# Swapping side chains in an antibody against CopC

The target is copper resistance protein CopC from Roseovarius.

Target sequence: MKYLFLFMALALYPLAATAHSAIQETTPLDGAVLLEAPAEIGLNFTDKLRLTAVKARHSNGETQSINLGDYKGFEAEFVFPMQPMGAGSYEVEWRGLGMDGHAMQGTFTFEVE

Starting antibody Fv, with each chain numbered sequentially: VH: QVQLQQSGGGSVKPGGSLKLSCSASGFTDDNYDMSWVRQTPEKRLEWVASMVQNDFTLYPDTVKGRFTISRDTVKNIVYLQMSSLRSEDTAMYYCVRDEFDNVYWGQGTTVTVSS VL: DVLLTQTPLSLPVSLGEQASISCRSSQSLLSSDGKSYLEWYLQKPGQSPKLLIYKASNRASGVPDRFSGSGSGTDFTLKISRVEAEDLGIYYCFQSANIPTTFGGGTKLEIK

Predicted complex (target, then binder):
């Protein structure tokens, strides 16, 4: 009885998680608090997409358009260099197209103390 | 300071062709999307073309195969080549520059398709 | 395609009144980040449309704080707390969550 209940809870939990987000993971993690600004940002998507734009914003008003480099097709994992903008809040906004032509866009944030 | 200046509109018969131009000046951000949006005589707005980074293009089914968006990045001009024009293509055509937080519209150019 | 239905089609108001415009989407405009990708535009007489609100509730640069957007998913509202003469024109909602991107049919704001 205990074992069956535990497996039911786990099965329901993964189903709820799959109903869900285009992005699987970011680097830094969304909502992370760091001591130093990272030299790179990473986007790891659940499914392949074509990224069309990425912009980083700092709470001091500075912005940085991220060069998409050699990424020209549909990928699930992206890594970009980023110039540090100092301590403060960072917001990274991205746009892309799914393989079915569906428009996709989102943000993630991190803080640097 | 920033400006989108449009040209190339006019009147044509059904089946004709026109090429619209949208010249950008004063912009400093190279990370943008360009679109064409038309406004019918009934004041309805309809998206008709986009070009995103790396020259990827998108069109609604209503114009796909008849309209082509392109750009000359040296001259900072975006074009809309229109062919096989129909009376329902009669509209004011706007070029639209999307820089995420800011969206800029040209002044519009009229296209009239009539017998 | 996503249909955006605006109400009312015409909105006569007196100067200083509050105005409220509705936009209803046939599909959810929520993205995976929890934000709704809906914009509001104003087209003043003889002018091109100008962005007022993006991501449902954020005012674009230079837009007075008497304009506010609200809503999520499928139901959205633009409010003008005190209408001024410069607010006359046609208001459009616009979605970019789905291709083709689509506009609402417009709401004409008129002074009584």
């Amino acid at each position: 009885m205990k074992y069956l209940f535990l497996f039911m809870a786990l099965a329901l939990y993964p189903l709820a998680a799959t109903a869900h987000s285009a992005i699987q993971e970011t680097t830094p993690l969304d909502g992370a608090v760091l001591l130093e600004a990272p030299a790179e940002i990473g986007l790891n998507f659940t499914d392949k997409l074509r990224l069309t734009a990425v912009k980083a914003r700092h709470s001091n008003g500075e912005t940085q358009s991220i060069n998409l480099g050699d990424y020209k097709g549909f990928e699930a994992e992206f890594v970009f260099p980023m110039q540090p903008m100092g301590a403060g809040s960072y917001e990274v906004e991205w746009r892309g197209l799914g393989m079915d032509g569906h428009a996709m866009q989102g943000t993630f944030t991190f803080e640097v103390e | 300071q920033v400006q989108l200046q449009q040209s190339g509109g006019g009147s044509v018969k059904p089946g004709g062709s026109l090429k619209l131009s949208c010249s950008a000046s004063g912009f400093t951000d190279d990370n943008y999307d360009m679109s064409w949006v038309r406004q019918t005589p009934e004041k309805r707005l309809e998206w008709v073309a986009s070009m995103v980074q790396n020259d990827f293009t998108l069109y609604p089914d209503t114009v796909k195969g008849r309209f082509t968006i392109s750009r000359d990045t040296v001259k900072n001009i975006v074009y809309l080549q229109m062919s096989s024009l129909r009376s329902e293509d009669t509209a004011m055509y706007y070029c639209v520059r999307d820089e995420f937080d800011n969206v800029y519209w040209g002044q519009g150019t009229t296209v009239t398709v009539s017998s | 395609d996503v249909l955006l239905t605006q109400t009312p089609l015409s909105l006569p108001v007196s100067l200083g009144e509050q105005a409220s415009i509705s936009c209803r989407s046939s599909q959810s405009l929520l993205s995976s980040d929890g934000k709704s990708y809906l914009e509001w535009y104003l087209q003043k007489p003889g002018q091109s449309p100008k962005l007022l609100i993006y991501k449902a509730s954020n005012r674009a640069s230079g837009v007075p704080d008497r304009f506010s957007g609200s809503g999520s998913g499928t139901d959205f509202t633009l409010k003008i707390s005190r209408v001024e003469a410069e607010d006359l024109g046609i208001y459009y909602c616009f979605q970019s969550a789905n291709i083709p991107t689509t506009f609402g049919g417009g709401t004409k704001l008129e002074i009584k």

Every structure and binding outcome here is a computer prediction, not a measurement.

## Step 1

Glutamate goes in place of heavy-chain Gln53, which rests against CopC's Leu68, and alanine in place of light-chain Ile99, which touches CopC's Ala103. Predicted affinity falls below that of the starting design, which remains the incumbent.

The glutamate contacts target Thr52 and Leu68, while the alanine only grazes CopC. Charge beside a hydrophobic residue may be costly, as may the lost packing.

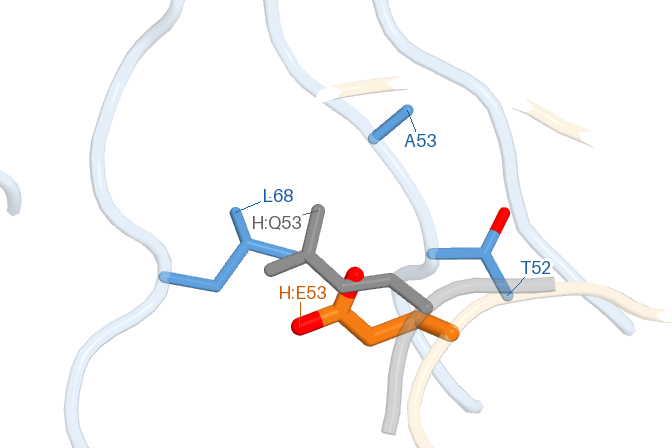
Glutamate (orange) in place of heavy-chain Gln53 (gray), with target Thr52, Ala53 and Leu68 (blue). Here and below, any dashes link polar atoms that lie close in one sampled model; a bond that most other predictions lack is treated as absent in the text.

## Step 2

Tyrosine goes in place of heavy-chain Val52, which touches target Thr52, and asparagine in place of light-chain Lys35, which salt-bridges target Glu91 and hydrogen-bonds Thr107. The variant is predicted to be an equivalent binder, so the incumbent stays.

The tyrosine keeps the valine's contact, but the asparagine has no steady partner. The lysine's bonds may be dispensable, or the tyrosine may offset their loss.

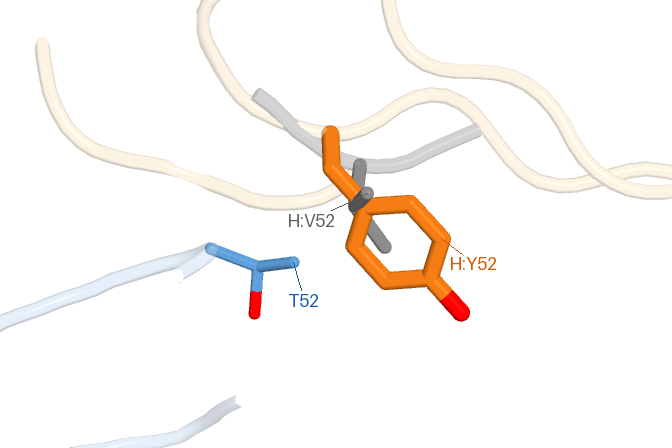
Tyrosine in place of heavy-chain Val52, with target Thr52.

## Step 3

Asparagines go in place of light-chain Ser32 and Tyr37, which touch target Ser21 and Gln105 respectively. The modelled complex appears as stable as the incumbent, and neither swap is kept.

Both asparagines hydrogen-bond to target Gln105, and the first also meets Met104. Neighbouring light-chain residues lose bonds to CopC's backbone, so gains and losses may cancel.

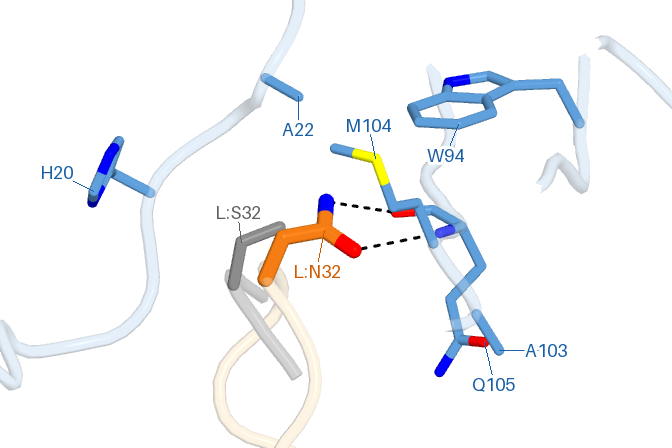
Asparagine in place of light-chain Ser32, old binder overlaid on the new pose, with target Met104 and Gln105.

## Step 4

Glycine goes in place of heavy-chain Phe100, which lies across target Ala53, Lys55, Glu93 and Arg95, and valine in place of light-chain Ile99, beside target Ala103. The variant is predicted to underperform the incumbent by far and is dropped.

No reliable binding arrangement emerges. Losing a ring that covers the carbon stems of charged side chains is a plausible cause, though neither swap is tested alone.

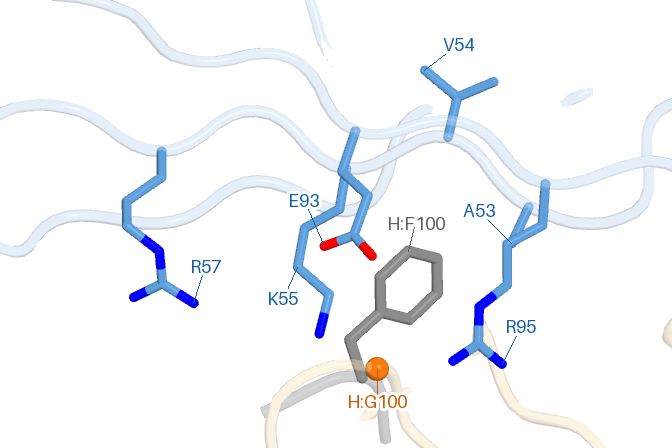
Glycine in place of heavy-chain Phe100, with target Ala53, Lys55, Glu93 and Arg95.

## Step 5

Leucine goes in place of heavy-chain Phe56, which contacts target Arg50 and Leu97, and asparagine in place of heavy-chain Asp101, which salt-bridges target Arg57 near Glu93. Modelled with CopC, the variant seems no different as a binder and is set aside.

The leucine still reaches target Arg50, while the asparagine makes only glancing contact. Removing the charge sacrifices an attraction but may relieve a repulsion.

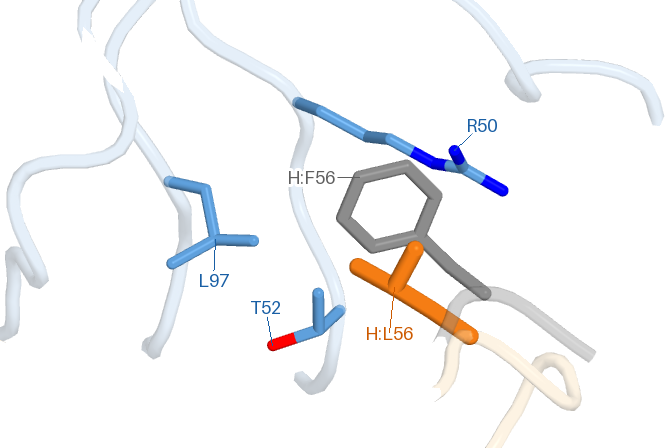
Leucine in place of heavy-chain Phe56, with target Arg50 and Leu97.

## Step 6

Tyrosine goes in place of heavy-chain Val52, beside target Thr52, and asparagine in place of light-chain Ser32, beside target Ser21. The predicted effect on binding is an improvement, making this the incumbent.

The tyrosine touches target Thr52 and the asparagine Ala22. Heavy-chain Asn31 and Gln53 gain hydrogen bonds to CopC's backbone, so the benefit may be indirect. Each swap earlier belonged to a neutral pair, suggesting that its companion matters.

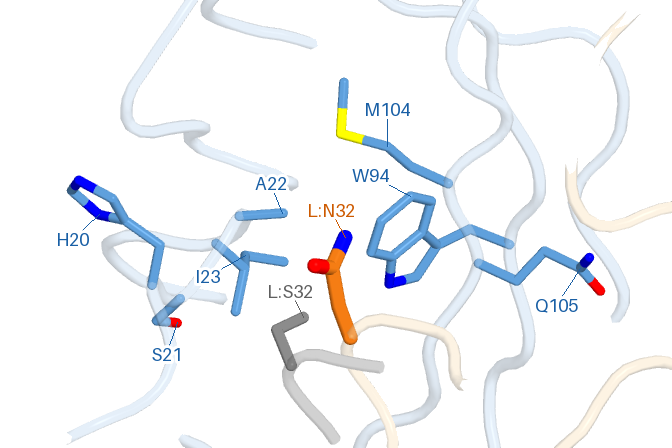
Asparagine in place of light-chain Ser32, with target Ser21 and Ala22.

## Step 7

Phenylalanine goes in place of heavy-chain Leu58, which touches target Leu97, and tyrosine in place of heavy-chain Phe100, which covers target Ala53 through Lys55, Glu93 and Arg95. Predicted affinity drops sharply, and the incumbent stands.

The antibody cannot be placed with confidence, so contacts offer no explanation. Either larger side chain might crowd the interface.

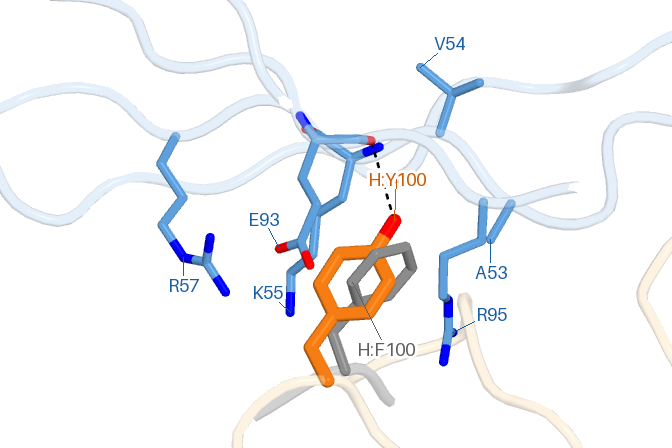
Tyrosine in place of heavy-chain Phe100, with target Lys55, Glu93 and Arg95.

## Step 8

Aspartate goes in place of heavy-chain Asn31 and glutamate in place of heavy-chain Gln53, amides that bond to CopC's backbone at Ser65, Ile66 and Leu68. The pair makes a poorer predicted binder and is discarded.

Those bonds vanish: the aspartate rests on target Lys55, and the glutamate only brushes Thr52 and Ala53. Unlike amides, carboxylates cannot donate hydrogen bonds to backbone carbonyls, which probably explains the decline.

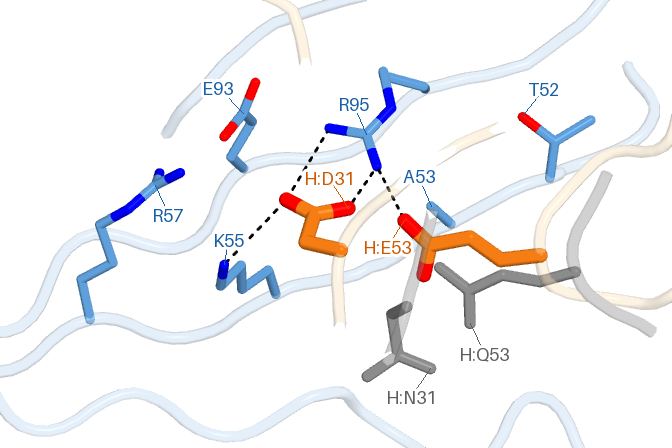
Aspartate and glutamate in place of heavy-chain Asn31 and Gln53, old binder overlaid on the new pose, with target Thr52, Ala53 and Lys55.

## Step 9

Glycine goes in place of heavy-chain Asp33, which salt-bridges target Arg95, and lysine in place of heavy-chain Tyr52, beside target Thr52. The modelled complex appears more stable than the incumbent and succeeds it.

The lysine keeps the tyrosine's contact, and the glycine has no lasting partner. Heavy-chain Asp29 and Asn31 find new bonds to the backbone of target Ser65 and Ile66. Glycine may let its loop settle, though the lysine could also contribute.

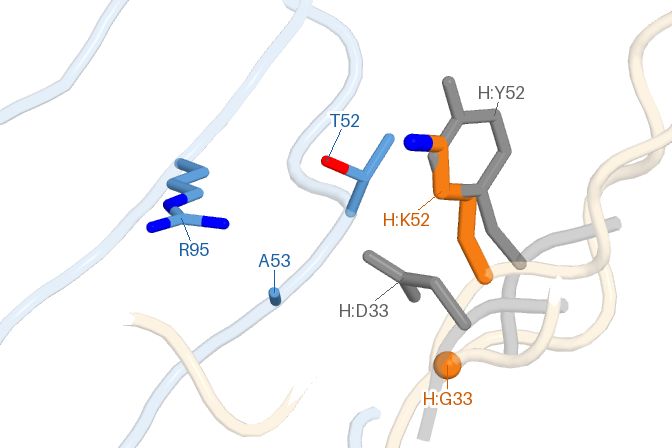
Glycine and lysine in place of heavy-chain Asp33 and Tyr52, with target Thr52 and Arg95.

## Step 10

Glutamate goes in place of heavy-chain Gln53, now bonded to CopC's backbone at Thr52, Val54 and Ile66, and alanine in place of light-chain Ile99, now against target Leu97. The variant is predicted to trail far behind the incumbent, which stays.

Of those bonds, only the backbone-to-backbone one with target Thr52 survives, and the alanine scarcely reaches Gly101. The pair probably costs more than in step 1 because the glutamine now does more.

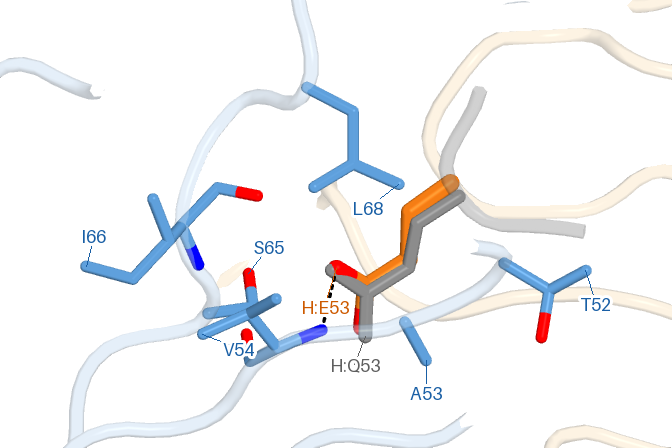
Glutamate in place of heavy-chain Gln53, with target Thr52, Val54 and Ile66.

## Step 11

Glutamate goes in place of heavy-chain Asn54, which bonds to CopC's backbone at Leu51 and Tyr71, and serine in place of light-chain Asn32, which now engages target Met104 and Gln105. As modelled, the variant seems a much weaker binder and is rejected.

The antibody shifts, with the glutamate salt-bridging target Lys72 and the serine touching Ser21 and Ala22. The new charge pair apparently cannot repay the lost backbone bonds.

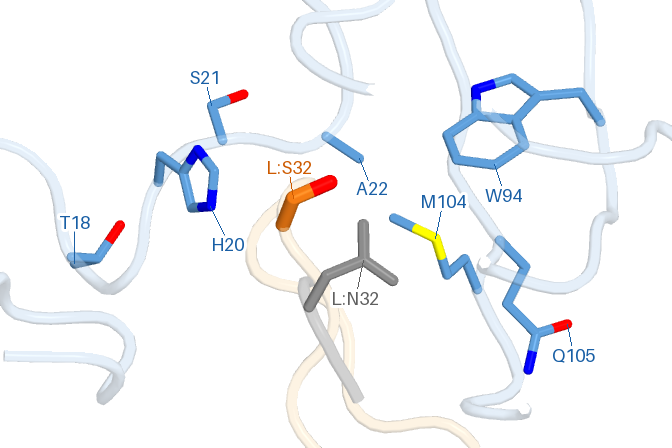
Serine in place of light-chain Asn32, with target Ser21, Ala22, Met104 and Gln105.

## Step 12

Leucine goes in place of heavy-chain Phe56, which leans on target Arg50, and threonine in place of light-chain Leu30, which has no steady contact. The predicted effect is neutral, leaving the incumbent unchanged.

The new leucine still meets target Arg50, and the threonine stays unengaged. As in step 5, this contact seems not to need a ring.

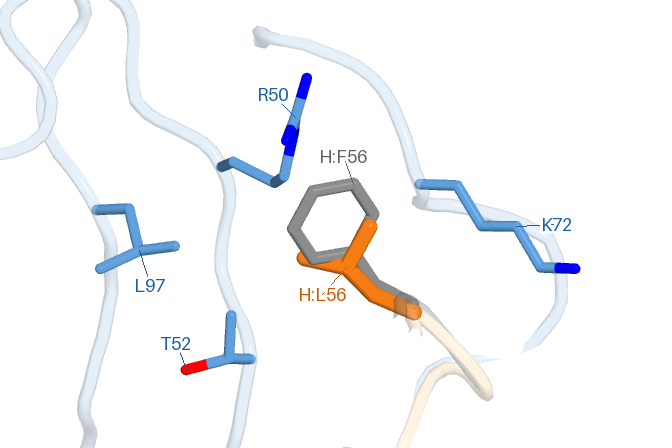
Leucine in place of heavy-chain Phe56, with target Arg50 and Leu97.

## Step 13

Leucine goes in place of light-chain Tyr37, which touches target Gln105, and valine in place of light-chain Ala97, whose backbone bonds to that of target Ala103. Predicted affinity improves, and both swaps are kept.

The valine preserves the backbone bond, while the leucine hardly touches CopC. Light-chain Asp33 now bonds to target Gln105, perhaps using room the ring vacates. That bond also formed in the neutral step 3, so it is unlikely to be the whole explanation.

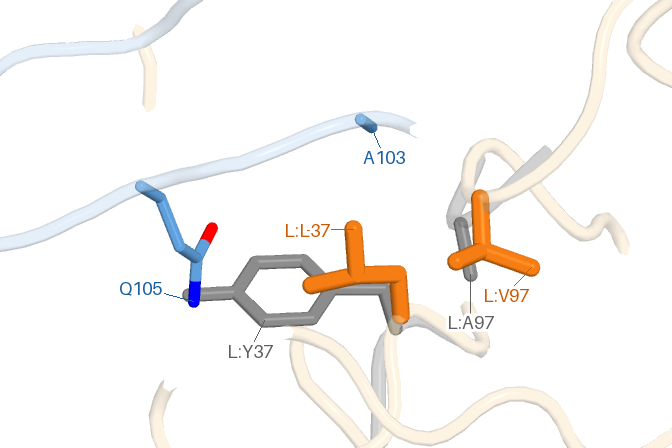
Leucine and valine in place of light-chain Tyr37 and Ala97, with target Ala103 and Gln105.

## Step 14

Phenylalanine goes in place of heavy-chain Asp29, which hydrogen-bonds to target Ser65, and histidine in place of heavy-chain Tyr32, which lies against target Lys55 and Ser65. The modelled complex appears far less stable, so the incumbent holds.

The phenylalanine finds no steady partner, and the histidine just skims target Ser65. A loosened hold on that serine is the likely cause.

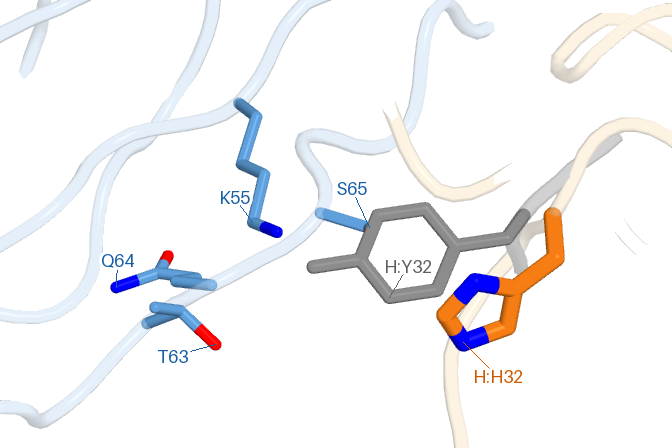
Histidine in place of heavy-chain Tyr32, with target Lys55 and Ser65.

## Step 15

Leucine goes in place of heavy-chain Asp29 and isoleucine in place of heavy-chain Asn31, replacing two hydrogen-bond partners of target Ser65. The variant is predicted to underperform the incumbent and is dropped.

The leucine loses steady contact, while the isoleucine lies against target Ser65 and Asn67. Hydrocarbon packing seems a poor substitute for hydrogen bonds on this polar patch.

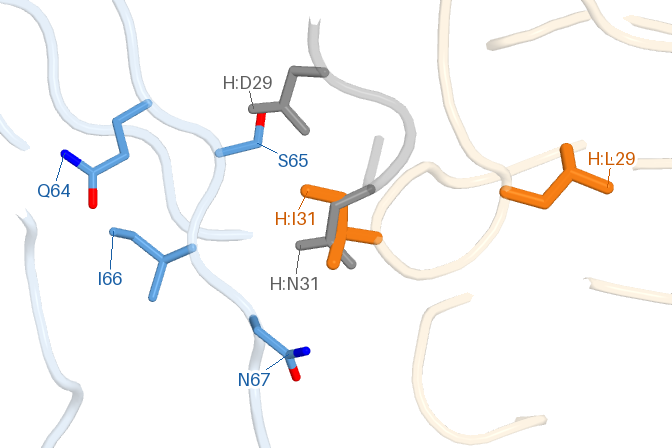
Leucine and isoleucine in place of heavy-chain Asp29 and Asn31, with target Ser65 and Asn67.

## The final design

The best design comes from step 13 and is predicted to bind far better than the start, with a confidently modelled interface. Its changes are heavy-chain Gly33 and Lys52 and light-chain Asn32, Leu37 and Val97.

Final sequence: VH: QVQLQQSGGGSVKPGGSLKLSCSASGFTDDNYGMSWVRQTPEKRLEWVASMKQNDFTLYPDTVKGRFTISRDTVKNIVYLQMSSLRSEDTAMYYCVRDEFDNVYWGQGTTVTVSS VL: DVLLTQTPLSLPVSLGEQASISCRSSQSLLSNDGKSLLEWYLQKPGQSPKLLIYKASNRASGVPDRFSGSGSGTDFTLKISRVEAEDLGIYYCFQSVNIPTTFGGGTKLEIK

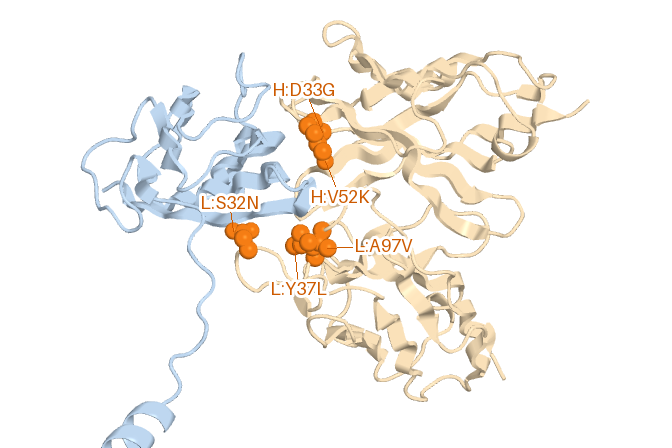
The final complex, with CopC pale blue, the antibody pale orange and changed side chains as orange spheres.

## What CopC wants from a binder

The predictions favor hydrogen bonds to CopC's backbone, made by amides at heavy-chain positions 31, 53 and 54 and light-chain position 32. They also favor heavy-chain Asp29 and Tyr32 around target Ser65, and heavy-chain Phe100 across target Ala53, Lys55, Glu93 and Arg95. Heavy-chain position 56 accepts leucine or phenylalanine.

Salt bridges to target Arg57, Glu93 and Arg95 remain, but individual charge pairs appear more expendable than backbone bonds. The predictions argue against acids at the heavy-chain amide positions, hydrophobic residues at heavy-chain 29, and glycine or tyrosine at heavy-chain 100. Because all swaps come in pairs, each single-position preference is an inference.